# Tracing substitutions in a nanobody against a bacterial nucleotidyltransferase domain

Target, a bacterial nucleotidyltransferase domain-containing protein: MLYERTPYDECRSRREIGETRAVLEREYGKWLDRVVLFGSQARGDATSDSDIDLLVVLRREVVASEEVARMSRHLADISLRHDVVASCVFVSDERFQNGASPFLMNVRREGVAA

Starting nanobody: QVQLQESGGGLVQAGGSLRLSCAASGSIFRIVKTDWDRQAPGKQRELVATITSGGSTNYADSVKGRFTISRDNAKNTVYLQMNSLKPEDTAVYYCNAVIEDELGIFRFYWGQGTQVTVSS

Predicted structure:
């Protein structure tokens, strides 16, 4: 038996973002600075195939591969239940504020607080 | 920019074997970790096997000794060799991975799943 994908549902995406934030708060506590939605969900042009893209800003040094790996089991569980892939990109608060990469400049420009 | 595609599922008799593939395509610099999960009807999803970029593997107790996870870095593909299959192994099998793209961004990816059905 295969899971069938459900049609796009903005309410479902909002619930998934909320669940992901709740897990981040439990895992990081005081180290969680903010969560920023970016990509198609932030721009308002999401479709049924669109991912939920979250930038996670931590109040400490970040080794991005370790933080994404730590969250991977949670994201797998959440994404399966909501039939929408949620992904997290991790940066430090210093890098978020001061980083000059095209990626971070775009997130600062188009991102929406989550 | 990155997609995971599972393949190799199907119907097999108890005691048989299947080899699942999880092929990653797109803007990939390296794959940090790949997991195989499964979900049977009416049950919660469970972790089956893990392989890291360093080659470390781990298995659920229910499959240890019967399943082997491996990878081919040249093809960006991870395999799950499933031997001595039991009806209890019937499930949709999902691969998921932490991948660094060519821009240095680490993201989690999840495949669509492949059905494995083991008949008695």
């Amino acid at each position: 038996m295969l899971y069938e994908r459900t049609p796009y549902d903005e309410c479902r995406s909002r619930r998934e973002i909320g669940e992901t934030r709740a897990v981040l708060e439990r895992e990081y506590g005081k180290w969680l600075d903010r969560v920023v939605l970016f990509g198609s969900q932030a721009r308002g042009d999401a479709t049924s195939d669109s991912d939920i893209d979250l930038l996670v800003v931590l109040r400490r040094e970040v080794v991005a591969s370790e933080e994404v790996a730590r969250m991977s089991r949670h994201l797998a569980d959440i994404s399966l239940r909501h039939d929408v892939v949620a992904s997290c990109v991790f940066v430090s608060d210093e890098r978020f504020q001061n980083g000059a990469s095209p990626f971070l400049m775009n997130v600062r420009r188009e991102g929406v607080a989550a | 920019q990155v997609q995971l595609q599972e393949s190799g599922g199907g119907l097999v008799q108890a005691g048989g074997s299947l080899r699942l593939s999880c092929a990653a395509s797109g803007s990939i610099f390296r794959i940090v970790k790949t997991d195989w999960d499964r979900q049977a009807p009416g049950k919660q999803r469970e972790l089956v096997a893990t392989i890291t970029s360093g080659g470390s593997t781990n298995y659920a107790d229910s499959v240890k000794g019967r399943f082997t996870i491996s990878r081919d870095n040249a093809k960006n593909t991870v395999y799950l060799q499933m031997n001595s299959l039991k009806p209890e192994d019937t499930a949709v099998y999902y691969c998921n991975a932490v991948i660094e793209d060519e821009l240095g961004i680490f993201r989690f990816y999840w495949g669509q799943g492949t059905q494995v059905t083991v008949s008695s």

The site combined a helical face of the target, from Ala64 to Leu80, with the strand from Ala86 to Val89 and nearby Phe103. The nanobody's CDR3 lay across it, while binder Asp35 and Asp37 formed salt bridges with target Arg73. Numbering is sequential along each chain and follows no antibody scheme.

All structures, and all gains or losses in binding, were computed rather than measured. Each variant was built on the working design, the best so far, and replaced it only if predicted to improve on it.

## F108L

Binder Phe108, in CDR3, rested against target Ser72, Leu75 and Ala76. Leucine was predicted to stabilize the complex and entered the working design. It kept the Ser72 and Leu75 contacts, while binder Arg107 reached target Phe38. A smaller hydrophobic side chain may have fitted more easily against the helix.

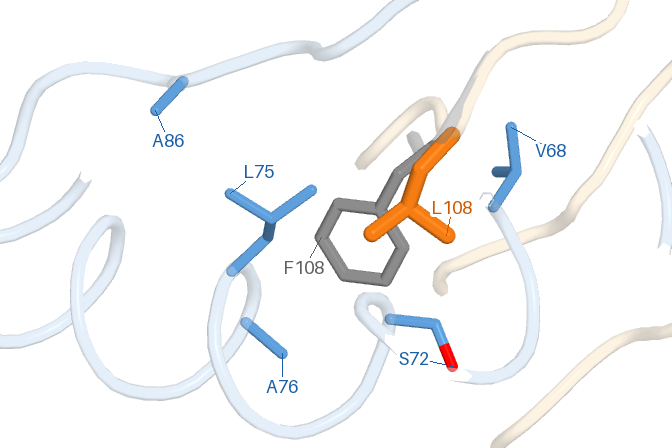
F108L near target Ser72, Leu75 and Ala76, with the old side chain gray, the new one orange and target residues blue. The close-ups each come from a single predicted structure, whose polar contacts are dashed; the description keeps to bonds found in a majority of the models.

## V98F

Val98, also in CDR3, touched target Val68. Phenylalanine there was predicted to destabilize the complex greatly. No reliable pose emerged, so crowding by the ring in these surroundings was only a possible explanation.

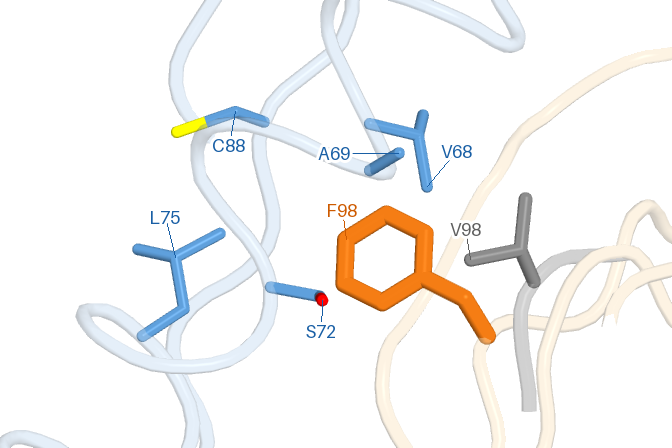
V98F beside target Val68, Ser72 and Leu75.

## V32A

CDR1 residue Val32 had no persistent contact with the target. Trimming it to alanine was predicted to destabilize the complex. Ala32 made none either, and binder Arg107 lost target Phe38, suggesting an indirect effect.

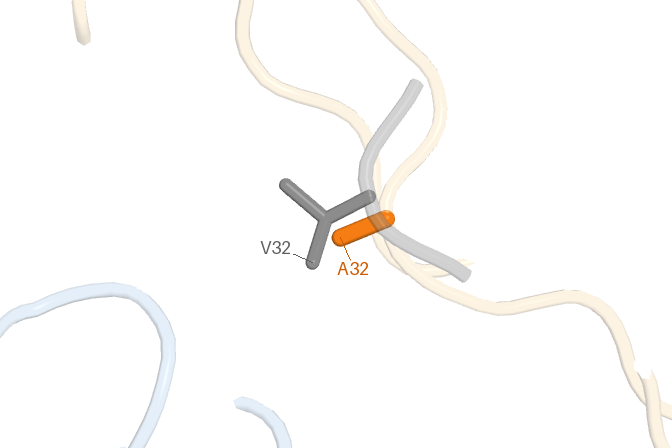
V32A, with no target residue close enough to be drawn.

## V98F/F106Y

This variant enlarged Val98, beside target Val68, and added a hydroxyl to CDR3 Phe106, which lay against target Ala64 and Ser65. Strong destabilization was predicted. The binder could not be placed with confidence, so tyrosine apparently did not rescue V98F.

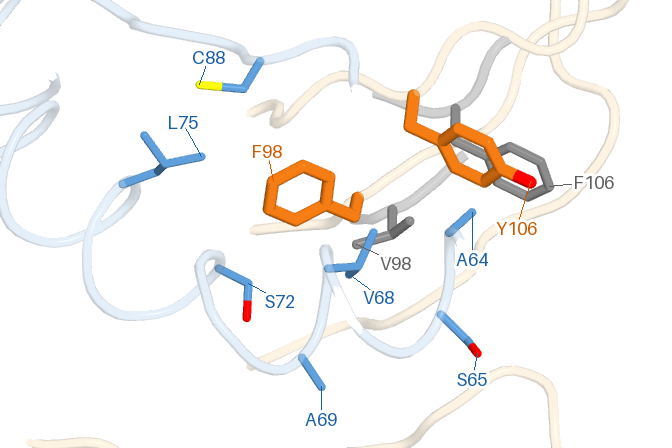
V98F/F106Y with target Ala64, Ser65, Val68 and Ser72.

## V32A/F106Y

Here Val32, still without a lasting contact, changed together with Phe106, the neighbor of target Ala64 and Ser65. The pair was predicted to destabilize the complex. Tyr106 added target Val68 and Ala32 grazed Ser65, but these contacts did not explain the loss, which V32A had also shown alone.

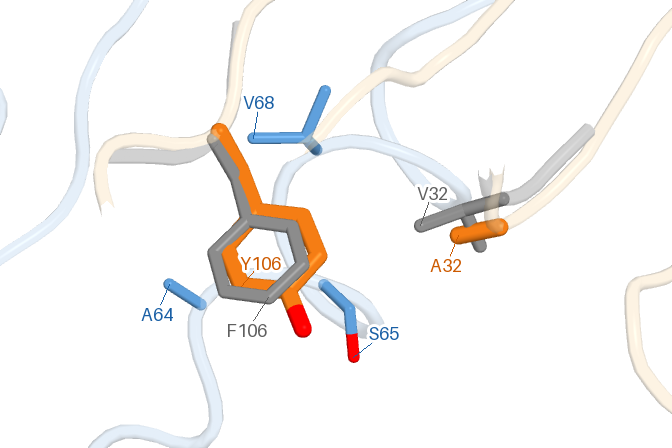
V32A/F106Y near target Ala64, Ser65 and Val68.

## V98A/L108M

Val98 touched target Val68, and Leu108 touched Ser72 and Leu75. Replacing them with alanine and methionine gave a complex predicted to be less stable, with an uncertain pose. Lost hydrophobic surface or methionine's flexibility could have been responsible.

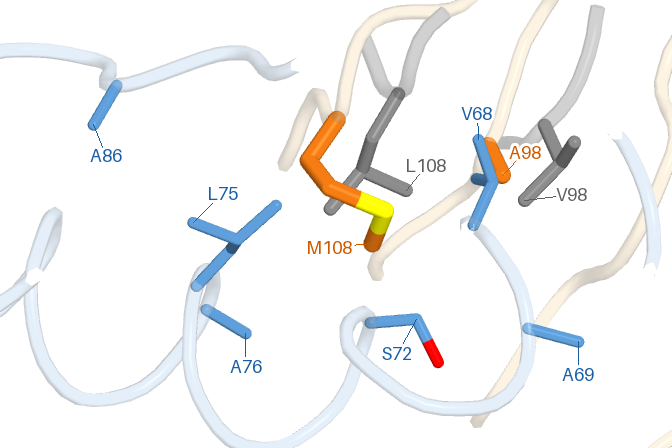
V98A/L108M with target Val68, Ser72 and Leu75.

## K33V/V98F/F106Y

CDR1 Lys33 hydrogen-bonded to target Ser72, Val98 touched Val68, and Phe106 met Ala64 and Ser65. Substituting all three was predicted to stabilize the complex greatly, and this variant became the working design.

The pose shifted. Val33 sat against target Ala69 and Ser72, and Phe98 spanned Val68, Ser72 and Leu75. Tyr106 added Val68 and a backbone-to-backbone hydrogen bond with Cys88. Binder Val32 reached Ser65 and Val68, while Arg107 traded Phe38 and Val89 for a salt bridge with target Asp51.

Only K33V separated this variant from V98F/F106Y. Removing the long, charged lysine probably let the ring at 98 settle near Ser72, although K33V was never tested alone.

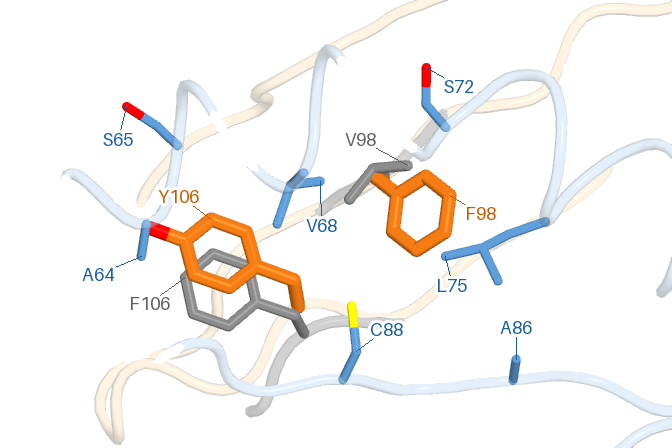
V98F and F106Y with target Val68, Ser72, Leu75 and Cys88, the old binder laid onto the new pose.

## V32A in the shifted pose

Val32 now contacted target Ser65 and Val68. This time alanine was predicted to stabilize the complex, and it was kept. Ala32 retained both contacts, perhaps fitting the closer approach with less crowding. The effect of a substitution thus depended on its background.

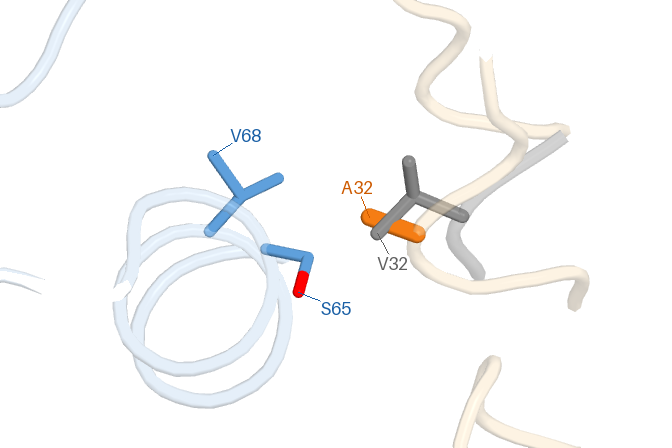
V32A against target Ser65 and Val68.

## L108Y

Leu108 touched target Ala76 and shared a backbone hydrogen bond with Ala86. Tyrosine was predicted to be severely destabilizing and left no trustworthy pose. Together with F108L, this suggested limited room for a ring between helix and strand.

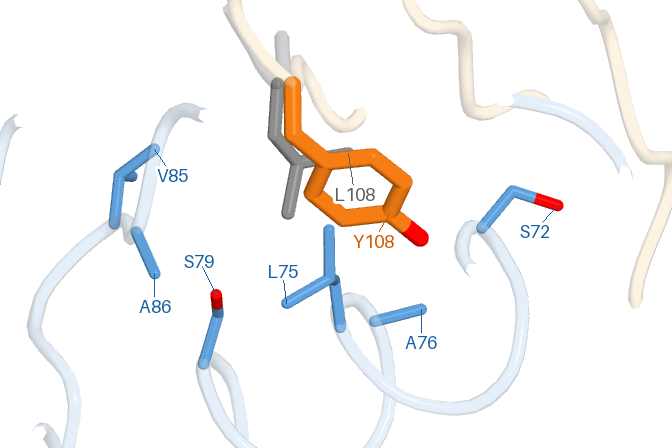
L108Y among target Leu75, Ala76 and Ala86.

## A32F/F98M

Ala32 met target Ser65 and Val68, while Phe98 covered Val68, Ser72, Leu75 and Cys88. Swapping them for phenylalanine and methionine brought a large predicted destabilization. With no dependable pose, crowding at 32 and loss of the ring at 98 both remained plausible causes.

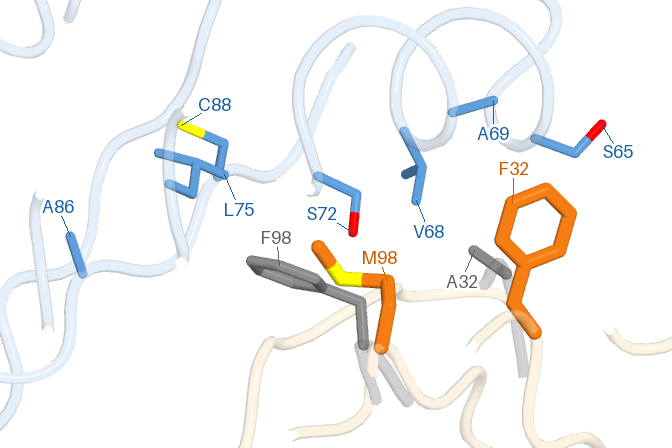
A32F/F98M with target Ser65, Val68, Leu75 and Cys88.

## L103N

Binder Leu103, in CDR3, made no consistent target contact. Asparagine was predicted to leave stability essentially unchanged and was not adopted. It also stayed clear of the target, which probably explained the tolerance.

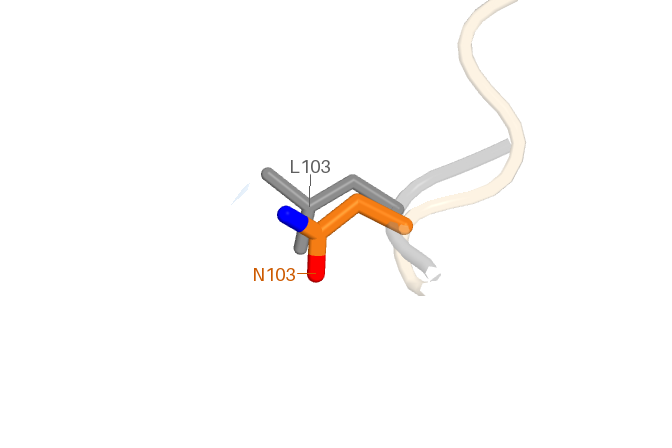
L103N, with no target residue near enough to be shown.

## R107Q

CDR3 Arg107 formed salt bridges with target Asp51 and Asp53 and touched Ser87. Glutamine was predicted neither to stabilize nor to destabilize the complex, so arginine stayed. Gln107 hydrogen-bonded to Asp51 and met Val85, while binder Ile105 lost target Phe103. A long, neutral polar side chain apparently could stand in for the charge.

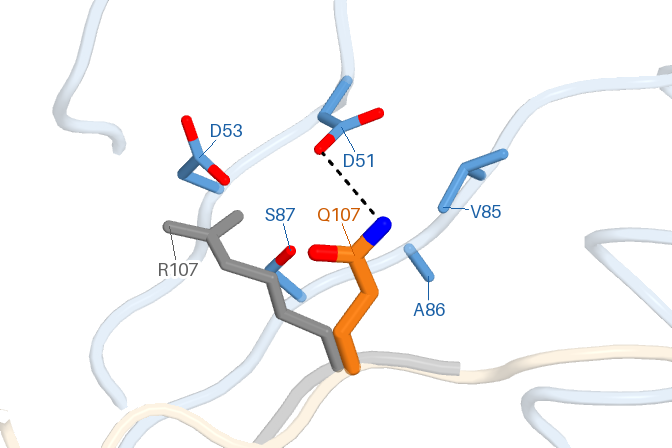
R107Q near target Asp51, Asp53 and Val85.

## D35E/Y106Q

CDR1 Asp35 paired with target Arg73; Tyr106 covered Ala64, Ser65 and Val68 and bonded to the Cys88 backbone. Lengthening the acid and replacing the ring with glutamine was predicted to destabilize the complex sharply. The pose was unresolved, and either a displaced salt bridge or lost aromatic packing might have contributed.

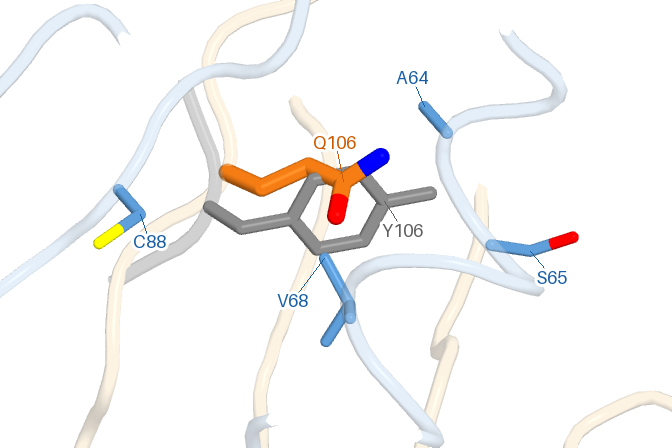
Y106Q beside target Ala64, Ser65, Val68 and Cys88.

## D101G/L103N

Neither Asp101 nor Leu103 in CDR3 held a steady contact with the target. Together, glycine and asparagine were predicted to stabilize the complex, and both were carried forward. Gly101 remained out of contact, but Asn103 reached target Phe103, and binder Arg107 settled against Asp51 and Val85. Since L103N alone had been neutral, glycine may have let the loop bend into a better fit.

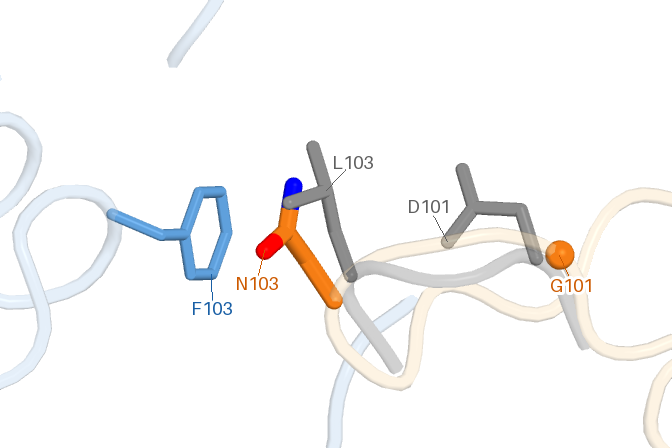
D101G/L103N with target Phe103.

## N96L

Asn96, at the base of CDR3, only brushed target Arg73 and Ala76. Predicted stability was about the same with leucine, which was not retained. Leu96 skimmed Leu80 and binder Trp110 gained Val85, but the leucine probably buried too little surface to matter.

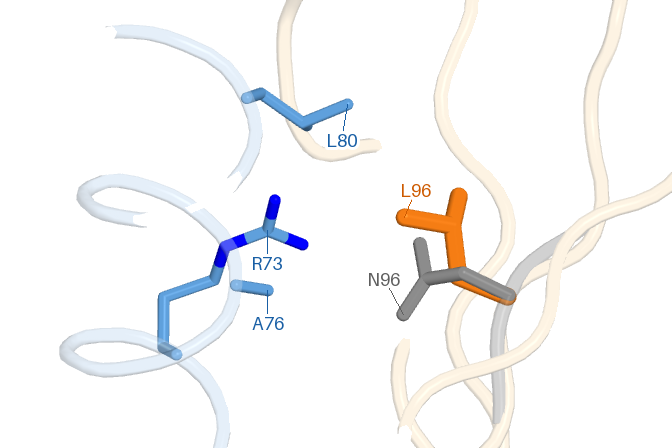
N96L near target Arg73, Ala76 and Leu80.

## A32K/G104D

This variant put charges in place of Ala32, which touched target Ser65 and Val68, and CDR3 Gly104, which lightly met Cys88 and Val89. The complex was predicted to be much less stable. Asp104 formed a salt bridge with target Arg95, but Lys32 held no contact and binder Tyr106 lost Ser65. The new ion pair seemingly could not offset poorer packing or the loss of glycine's flexibility.

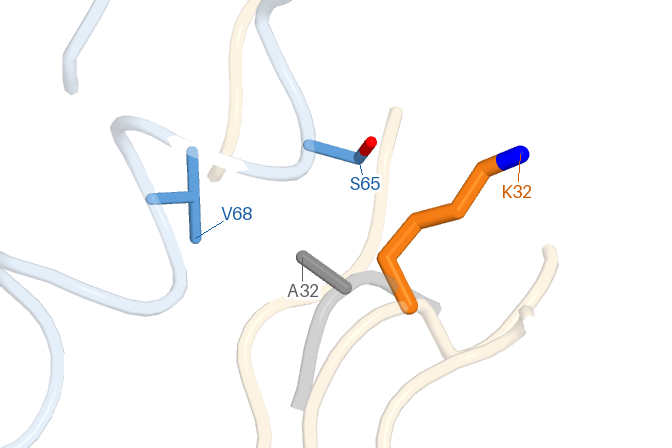
A32K beside target Ser65 and Val68.

## F98Y/R107N

Phe98 lay against target Val68, Ser72 and Leu75; Arg107 ran along Val85 and Ser87 and formed a salt bridge with Asp51. Tyrosine and asparagine were predicted to destabilize the complex substantially. Tyr98 kept its neighbors, but Asn107 disengaged. Binder Asn103 lost target Phe103, Ile105 lost Phe38, and Tyr106 lost its Cys88 hydrogen bond. Asparagine may have been too short where glutamine had sufficed, though a cost from burying the tyrosine hydroxyl could not be excluded.

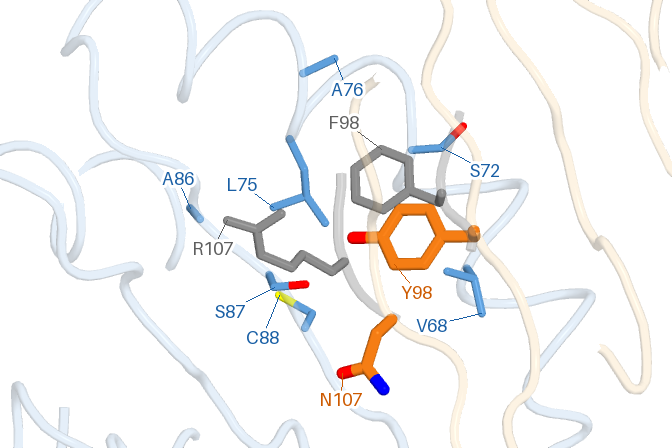
F98Y/R107N with target Val68, Leu75, Ser87 and Cys88.

## The resulting design

The best design carried V32A/K33V/V98F/D101G/L103N/F106Y/F108L. Its modelled interface was confident, and the complex was predicted to be far more stable than the starting one.

Final nanobody: QVQLQESGGGLVQAGGSLRLSCAASGSIFRIAVTDWDRQAPGKQRELVATITSGGSTNYADSVKGRFTISRDNAKNTVYLQMNSLKPEDTAVYYCNAFIEGENGIYRLYWGQGTQVTVSS

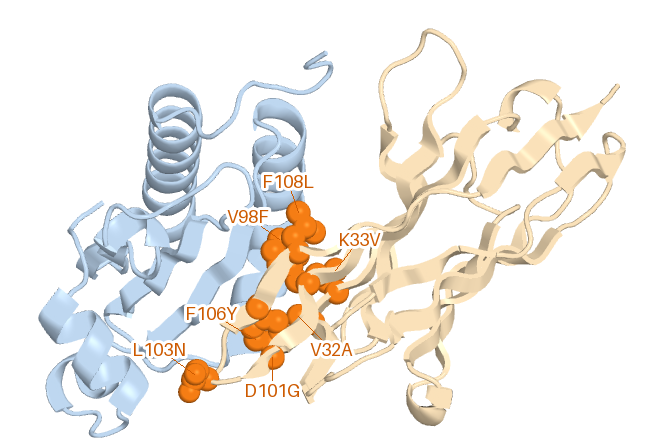
The whole final complex, with the target pale blue, the binder pale orange and side chains that differ from the start as orange spheres.

## What this target wants from a binder

Along the target helix, the predictions favored small nonpolar residues at binder positions 32 and 33, together with Phe98 over target Val68, Ser72 and Leu75 and an aromatic residue at 106 over Ala64 and Ser65. They preferred leucine to a ring at 108, and the backbones of 106 and 108 bonded to the target strand.

Position 107 appeared to need a long polar side chain reaching target Asp51, and Gly101 with Asn103 suited the loop near target Phe103. Binder Asp35 and Asp37 remained paired with target Arg73, Ile105 covered target Phe38, Val89 and Phe103, and Trp110 rested on target Leu80.

The predictions argued against combining Phe98 with Lys33 and against tyrosine at 108. Bulk or charge at 32 and a short side chain at 107 also looked unfavorable, though these were tested only alongside other substitutions.